# Reading the interface between a nanobody and HPr

The starting design is a nanobody (VHH) modelled against HPr, a small bacterial phosphocarrier protein. It sits with its framework, CDR1 and CDR2 against a short target helix, while CDR3 reaches along the neighbouring surface.

Target sequence: MIERELTVTNQLGLHARATARLVQLLSGYGCSATLAAKGREVNAKSIMGVMLLAAGRGTKVLLRVDGEDEQACADAVAALFERGFDENP

Starting nanobody: QVQLQESGGGLVQAGGSLRLSCAASGSLFSLYTDGWYRQAPGKEREFVAAINDMGGTAYRDSVKGRFTISRDNAKNTVYLQMNSLKPEDTAVYYCAAELAVRYRSWFYWGQGTQVTVSS

Structure prediction before any mutation:
């Protein structure tokens, strides 16, 4: 199990398109994945669940992944956050 | 699997109201997160509102205070009450349902219903 703090850096935050990219990325991994922010924890493979975090720009989220491919999963998700979901900062 | 069918769309004058319905078929609908998306011609499909199995809601900023999502688990139906409609709300509205479990998720779309708001 890996826990990793990530920061939302794109201007629109975890809005529908960014969330869809995150969930699409996670669908390629067998591990379980959760995101926590603002006192709420959601299944990170749920598009509408992640929308309910309302994680805007500057929000720190805790990623928790658990499974055989957890390291690759965590690294891929961190890279997506670092790129700001390929959107404007 | 879940099948979704939207209804309640139509033509309405600016400032008017519409209520969209989405009837779902399939088992375990009460465990789903449901939502509404919309797509105007030539634009990407955008999130409008969601409601989870515990009654928590989220809205696109531009519709907060005007739109209300609700669900009736006994009827397997989710609703979008749209008040104070504006021409920019014109789009095809899609119902969505999502079931997410520990290791995977399933996401289903409806066919869409047209909402046109005239000025």
């Amino acid at each position: 199990m890996i826990e990793r703090e990530l920061t939302v850096t794109n201007q629109l935050g975890l809005h529908a398109r960014a969330t869809a990219r995150l969930v699409q990325l996670l669908s390629g991994y067998g591990c379980s994945a959760t995101l926590a922010a603002k006192g709420r924890e959601v299944n990170a493979k749920s598009i509408m669940g992640v929308m309910l975090l309302a994680a805007g720009r500057g929000t720190k989220v805790l990623l928790r992944v658990d499974g055989e491919d957890e390291q690759a999963c965590a690294d891929a998700v961190a890279a997506l956050f670092e790129r700001g979901f390929d959107e404007n900062p | 699997q879940v099948q979704l069918q939207e209804s309640g769309g139509g033509l309405v004058q600016a400032g008017g109201s519409l209520r969209l319905s989405c009837a779902a078929s399939g088992s375990l609908f009460s465990l789903y997160t449901d939502g509404w998306y919309r797509q105007a011609p030539g634009k990407e499909r955008e999130f409008v509102a969601a409601i989870n199995d515990m009654g928590g809601t989220a809205y696109r900023d531009s519709v907060k205070g005007r739109f209300t999502i609700s669900r009736d688990n006994a009827k397997n139906t989710v609703y979008l009450q749209m008040n104070s409609l504006k021409p920019e709300d014109t789009a095809v509205y899609y119902c969505a349902a999502e079931l997410a479990v520990r290791y995977r998720s399933w996401f289903y779309w409806g066919q869409g219903t047209q909402v046109t708001v005239s000025s």

All structures and outcomes described here are computed predictions, and none comes from an experiment. Residues are numbered sequentially along each chain, not by an antibody scheme, and belong to the nanobody unless marked as the target's.

On the helix, T33, A50 and F107 lie against target M48, with F107 also meeting target I47. F47 covers target M51, and N52 and A58 rest on target L52. Framework residue E44 forms a salt bridge with target R17.

In CDR3, E98 hydrogen-bonds to target S46 and the backbone of target I47 and M48. A100, V101, Y103 and S105 share contacts with target C31, S32, N43, K45 and S46, while R102 pairs with target D66.

Each mutant is compared with the baseline, the best design up to that point.

## CDR3 and the helix contacts

What happens with T33M+Y103Q, in CDR1 and CDR3?

Result: The pair is expected to hurt. T33 normally touches target M48, while Y103 lies against target C31 and S32 and makes a backbone hydrogen bond to target K45. The mutant has no reliable placement, so its new contacts are unknown and neither substitution can be singled out.

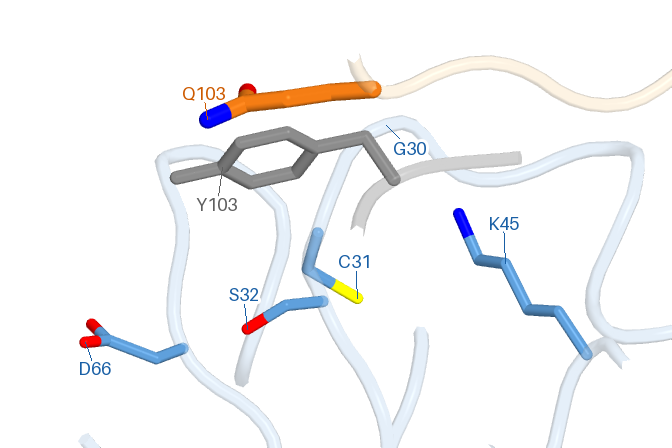
Y103Q is shown near target C31, S32, K45 and D66, with the old side chain gray, the new one orange and target residues blue. The close-ups each come from a single predicted structure, whose polar contacts are dashed; the text counts only contacts that most of the models share.

How does R102L+Y103V, entirely within CDR3, compare?

Result: This mutant is predicted to destabilize the complex. Leucine cannot reproduce the salt bridge from R102 to target D66, and valine offers target C31 and S32 less surface than tyrosine. Without a dependable pose, it is unclear whether either difference explains the outcome.

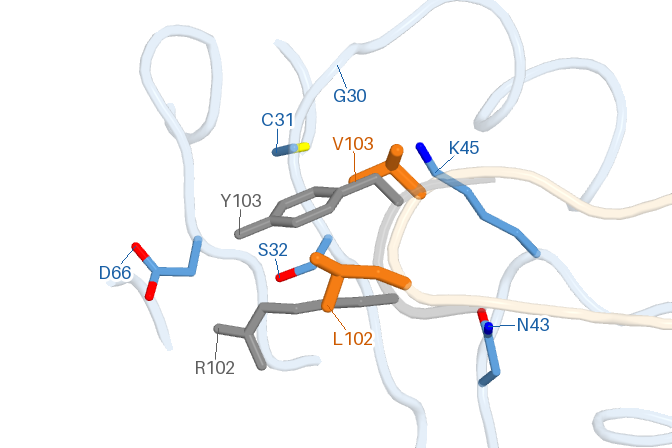
R102L+Y103V appears with target C31, S32, N43, K45 and D66.

What does A58I+V101Y do in CDR2 and CDR3?

Result: The combination is predicted to be deleterious. In the baseline, A58 meets target L52 and the V101 backbone hydrogen-bonds to target N43. Both side chains grow, so crowding is plausible, but the mutant's position is too uncertain to show it.

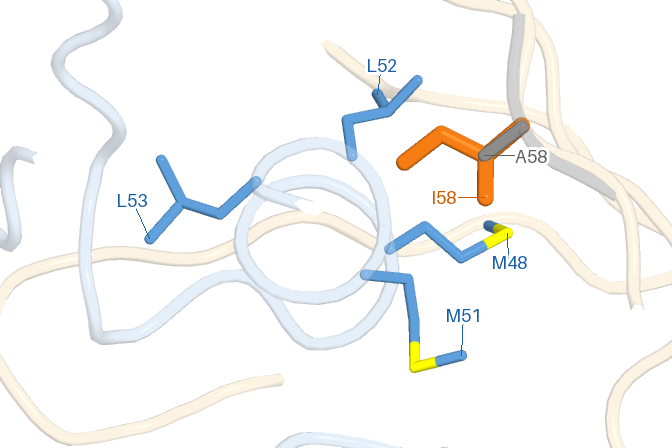
A58I is drawn beside target M48, M51, L52 and L53.

What follows from G35I in CDR1?

Result: G35I is expected to hurt. Glycine only grazes target M48, and the isoleucine mutant finds no clear pose. A branched side chain may take up room that the target methionine or neighbouring nanobody residues need.

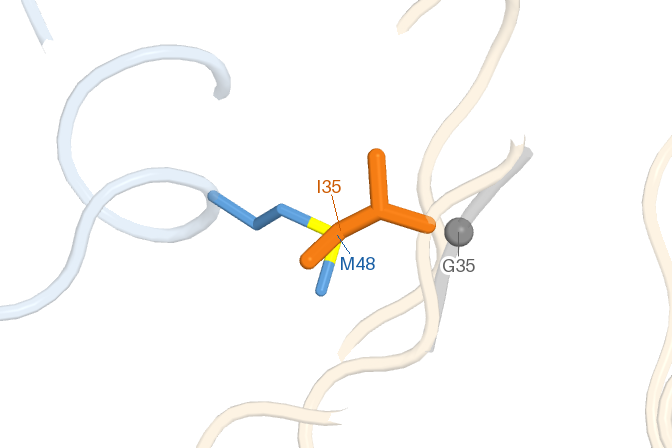
G35I is shown with target M48.

How does R102G in CDR3 fare?

Result: It is predicted to be beneficial and becomes the baseline. Arginine's salt bridge to target D66 and contact with target S32 disappear, and glycine makes no lasting contact in their place. The nanobody shifts, bringing Y37 onto target M48 and F47 onto target I47 and M48. E98 gives up its packing against target S46 and its bonds to the helix backbone. Better burial of the hydrophobic helix probably outweighs these losses.

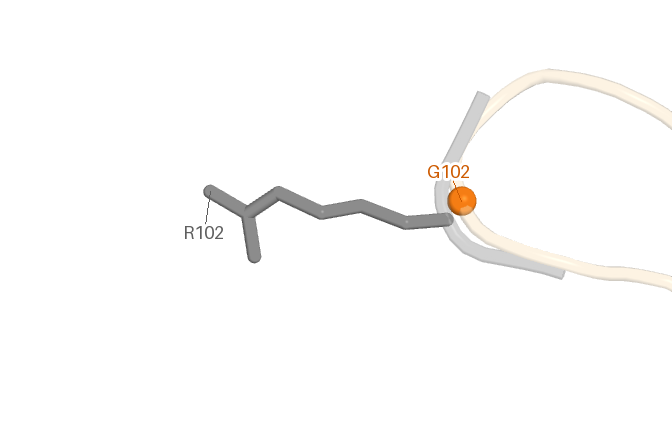
R102G is shown with no target residue near enough to draw.

## CDR1 and CDR2

With G102 in place, what is the effect of G35W+I51Y?

Result: The mutant is predicted to destabilize the complex severely. G35 and I51 only brush target M48 and L52, respectively, and no trustworthy pose emerges with the aromatic replacements. As with G35I, a light contact may not mean spare room, although I51Y could also contribute.

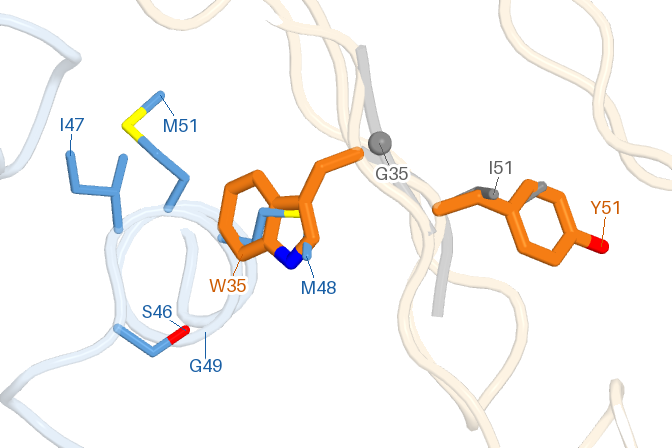
G35W+I51Y appears beside target S46, I47, M48, G49 and M51.

What about T33F+I51W in the same loops?

Result: These substitutions are expected to hurt a great deal. The mutant cannot be placed with confidence. Phenylalanine may be too large for the spot where T33 meets target M48, or tryptophan may disturb the nanobody's own packing at a position that scarcely reaches target L52.

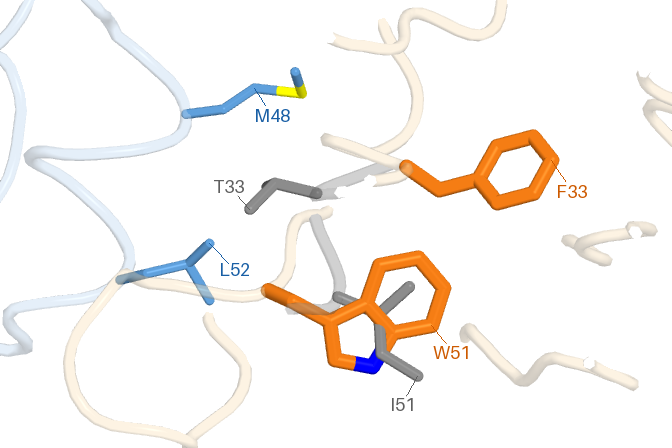
T33F+I51W is drawn with target M48 and L52.

What does M54E do in CDR2?

Result: M54E is predicted to stabilize the complex and joins R102G in the baseline. Methionine makes only glancing contact with target R40, whereas glutamate forms a salt bridge with it. Giving this positively charged strand residue an acidic partner is the likely source of the gain.

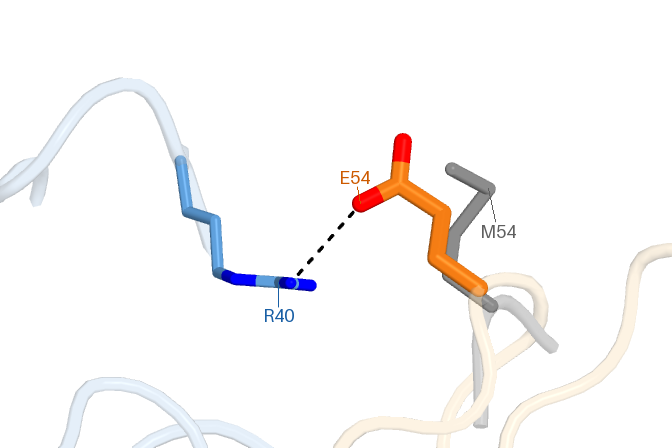
M54E is shown next to target R40.

## CDR3 and the rim of the helix

How does the baseline respond to A96W+Y103N in CDR3?

Result: The pair is predicted to be strongly deleterious. In the baseline's pose, A96 touches target M48, and Y103 lies across target S32, T34 and D66. Tryptophan could crowd the helix while asparagine removes aromatic surface, but the mutant has no credible pose and the two effects cannot be separated.

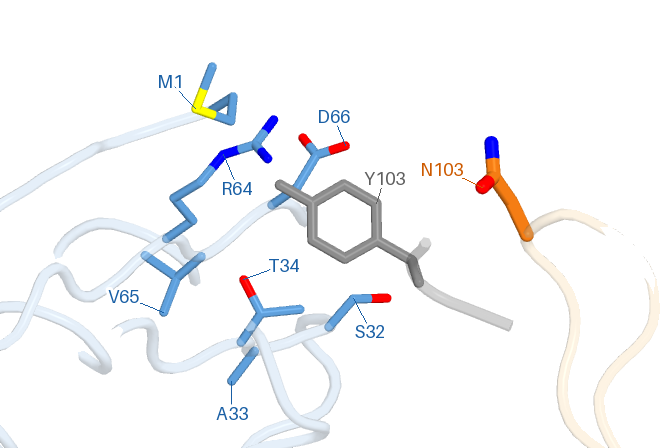
Y103N appears with target S32, A33, T34, R64 and D66.

What happens with G102R, now that E54 is present?

Result: Restoring arginine is expected to hurt substantially. Where glycine just skims target T34, arginine regains its salt bridge to target D66, and the pose moves. E98 recovers contacts with target S46 and I47, and V101 bonds to target N43 again. However, F47 leaves target M48, A50 leaves target L52, and E54 loses target R40. One attractive charge pair seems to hold the whole nanobody in a less favorable orientation.

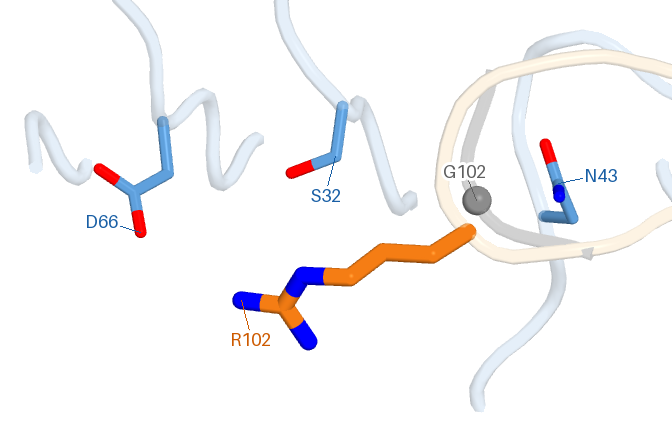
G102R is drawn with target S32, N43 and D66.

What is the effect of E98D+S105D in CDR3?

Result: Together they are predicted to destabilize the complex greatly. In the baseline, E98 hydrogen-bonds to target N43 and S46, and S105 also bonds to target N43. The mutant's placement is unresolved. Aspartate at 98 may be too short to reach its partners, and a second acid nearby could add repulsion.

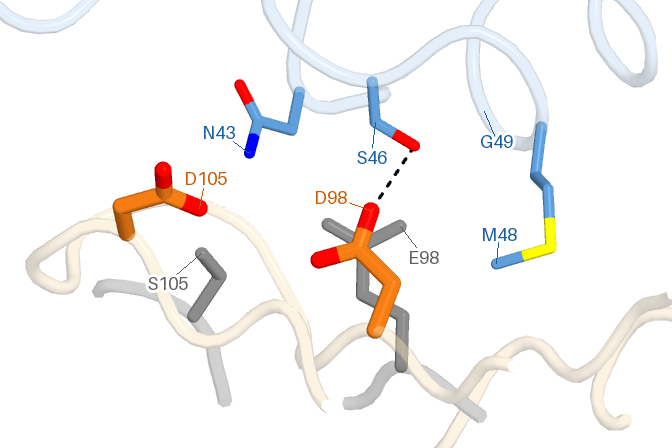
E98D+S105D is shown near target N43, S46, M48 and G49.

How does A50Q in CDR2 compare?

Result: A50Q is predicted to be highly deleterious. Alanine fits against target M48 and L52, while the glutamine mutant has no convincing pose. A longer, polar side chain probably suits neither the space nor its hydrophobic lining.

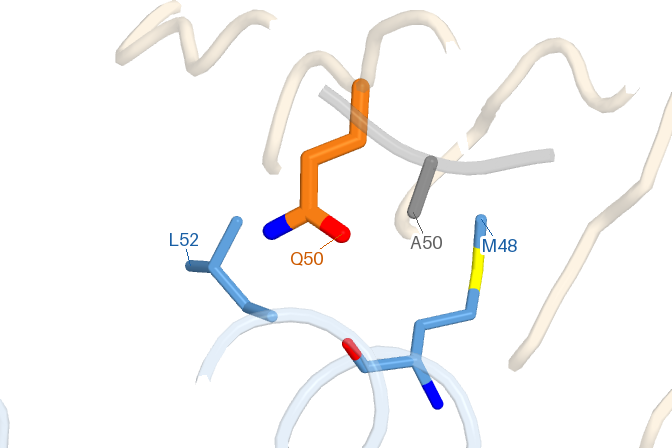
A50Q appears beside target M48 and L52.

What does E98Q do in CDR3?

Result: This substitution is expected to hurt badly. No reliable pose shows whether the bonds to target N43 and S46 survive. Glutamine has about the same reach as glutamate, but loses the charge and swaps an acceptor oxygen for a donor group. This suggests that the carboxylate itself matters.

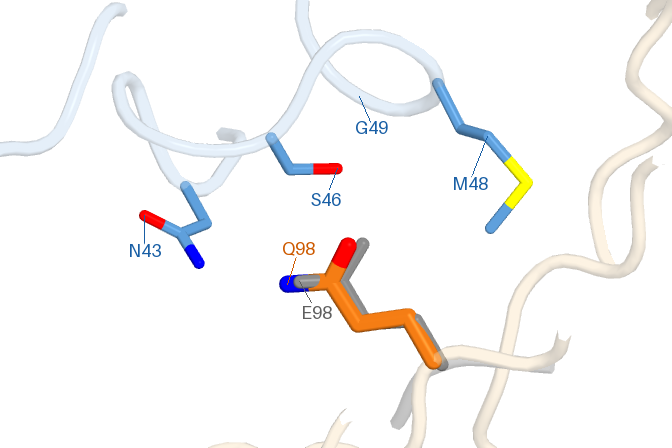
E98Q is drawn with target N43, S46, M48 and G49.

## CDR3 and the target strands

What comes of A100F+G102R in CDR3?

Result: The mutant is predicted to stabilize the complex greatly, and both substitutions enter the baseline. Alanine hardly reaches target N43, but phenylalanine spreads across target T34, V42 and N43. Position 102 goes from brushing target T34 to having no consistent contact. Because G102R alone is strongly deleterious on the same baseline, the credit goes to A100F. Its ring may favor a pose in which arginine no longer pairs with target D66.

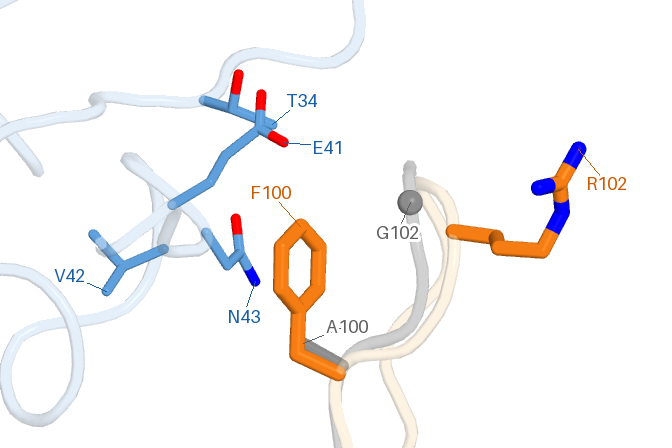
A100F+G102R is shown with target T34, E41, V42 and N43.

On this baseline, how does S105D fare alone?

Result: It is predicted to be neutral, and the baseline keeps serine. The hydrogen bond from S105 to target N43 dwindles to a faint contact, and E98 also loses its bond to that residue. These bonds appear dispensable, at least with F100 present.

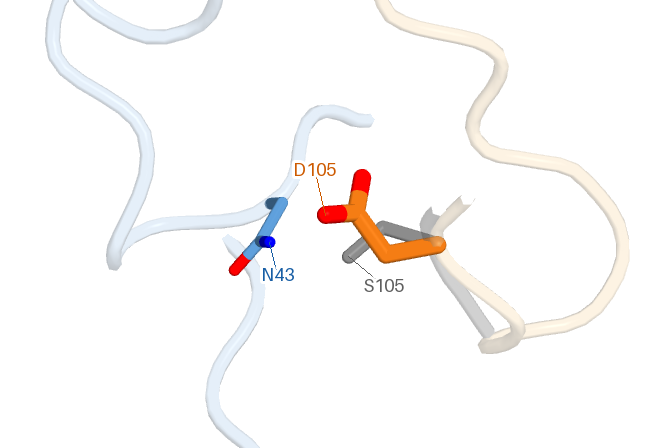
S105D appears next to target N43.

What changes with F100Y+Y103G in CDR3?

Result: The pair is expected neither to help nor to hurt, and is not carried forward. Y100 stays against target V42 and N43 and hydrogen-bonds to target T34 and the backbone of target A33, while S105 loses its bond to target N43. Y103 has no persistent contact in this baseline, and glycine only grazes target S32. Keeping a ring at 100 may be what preserves the fit.

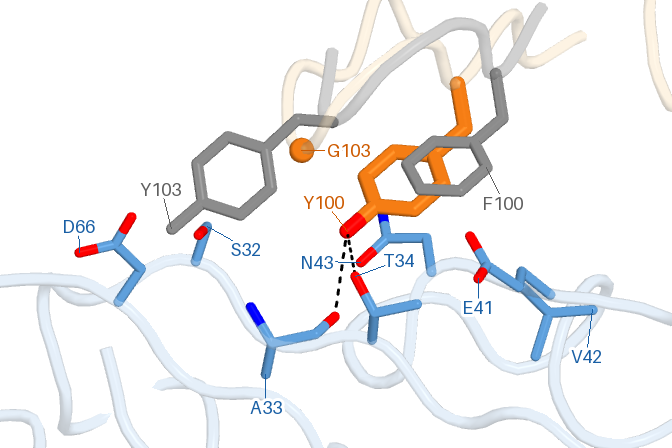
F100Y+Y103G is drawn with target S32, A33, T34, V42 and N43.

How does A50E+F100T, spanning CDR2 and CDR3, compare?

Result: This mutant is predicted to be severely deleterious. It has no well-defined pose. Glutamate puts a charge where A50 meets target M48 and L52, and threonine is probably too small to cover target T34, V42 and N43 as F100 does. Either or both could be responsible.

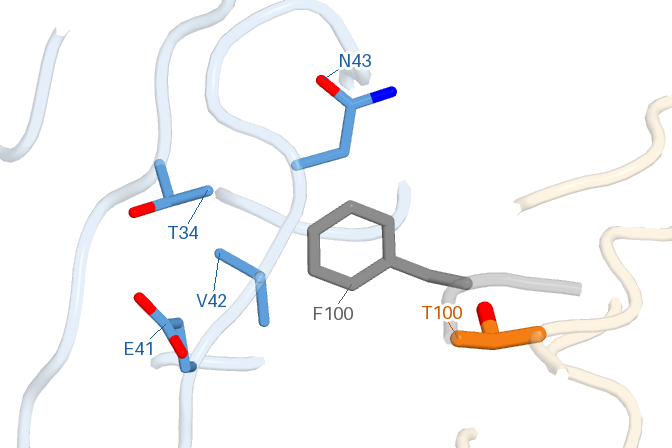
F100T is shown beside target T34, E41, V42 and N43.

What does F107N do near the base of CDR3?

Result: F107N is predicted to be neutral, so the baseline stands. Phenylalanine's contact with target M48 is lost, asparagine finds no regular partner, and S105 releases target N43. The other residues around target M48 may cover it well enough.

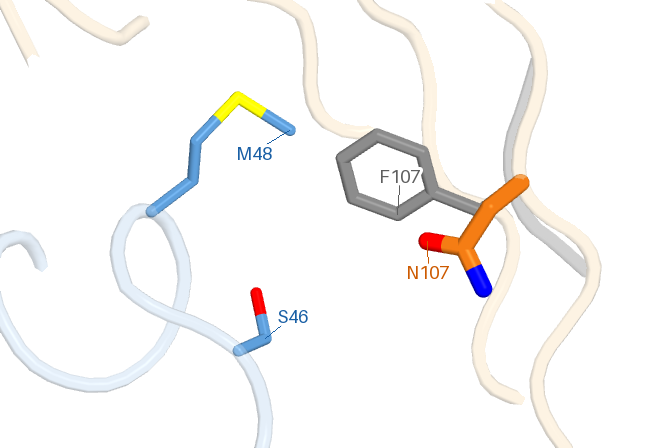
F107N appears with target S46 and M48.

## The whole interface

The best design in the series differs from the start by M54E+A100F, with position 102 back at arginine. It is predicted to form a far more stable complex than the starting design, and its interface is modelled with confidence.

Final nanobody: QVQLQESGGGLVQAGGSLRLSCAASGSLFSLYTDGWYRQAPGKEREFVAAINDEGGTAYRDSVKGRFTISRDNAKNTVYLQMNSLKPEDTAVYYCAAELFVRYRSWFYWGQGTQVTVSS

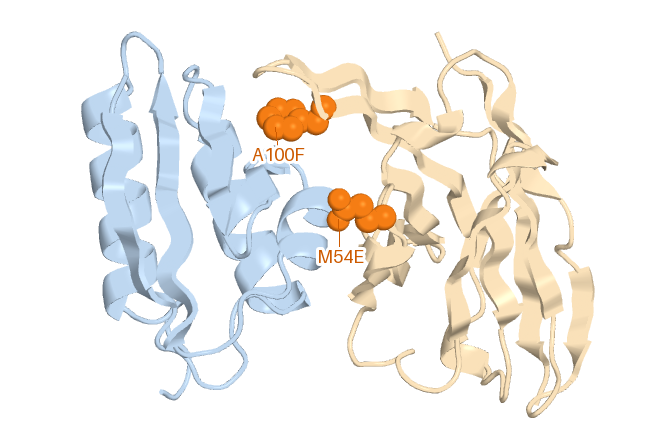
The final complex shows the target in pale blue and the nanobody in pale orange, with side chains that differ from the start as orange spheres.

The predictions favor a close, largely hydrophobic fit around target I47, M48, M51 and L52. Aromatic Y37 and F47 supply broad surfaces, and the smaller T33, A50, N52, A58 and A96 complete the fit. Single substitutions support keeping glycine at 35 and alanine at 50. Added bulk at 33, 51, 58 and 96 also looks risky, though that evidence comes only from paired substitutions.

Beside the helix, the predictions favor glutamate at 98 near target S46, an acidic residue at 54 joining D53 at target R40, and an aromatic ring at 100 over target T34, V42 and N43. With that ring present, positions 103, 105 and 107 tolerate the substitutions tried.

The changes to avoid are crowding the helix, placing a long polar side chain against target M48 and L52, and removing the charge at 98. A salt bridge from position 102 to target D66 is also disfavored when it comes at the expense of helix packing.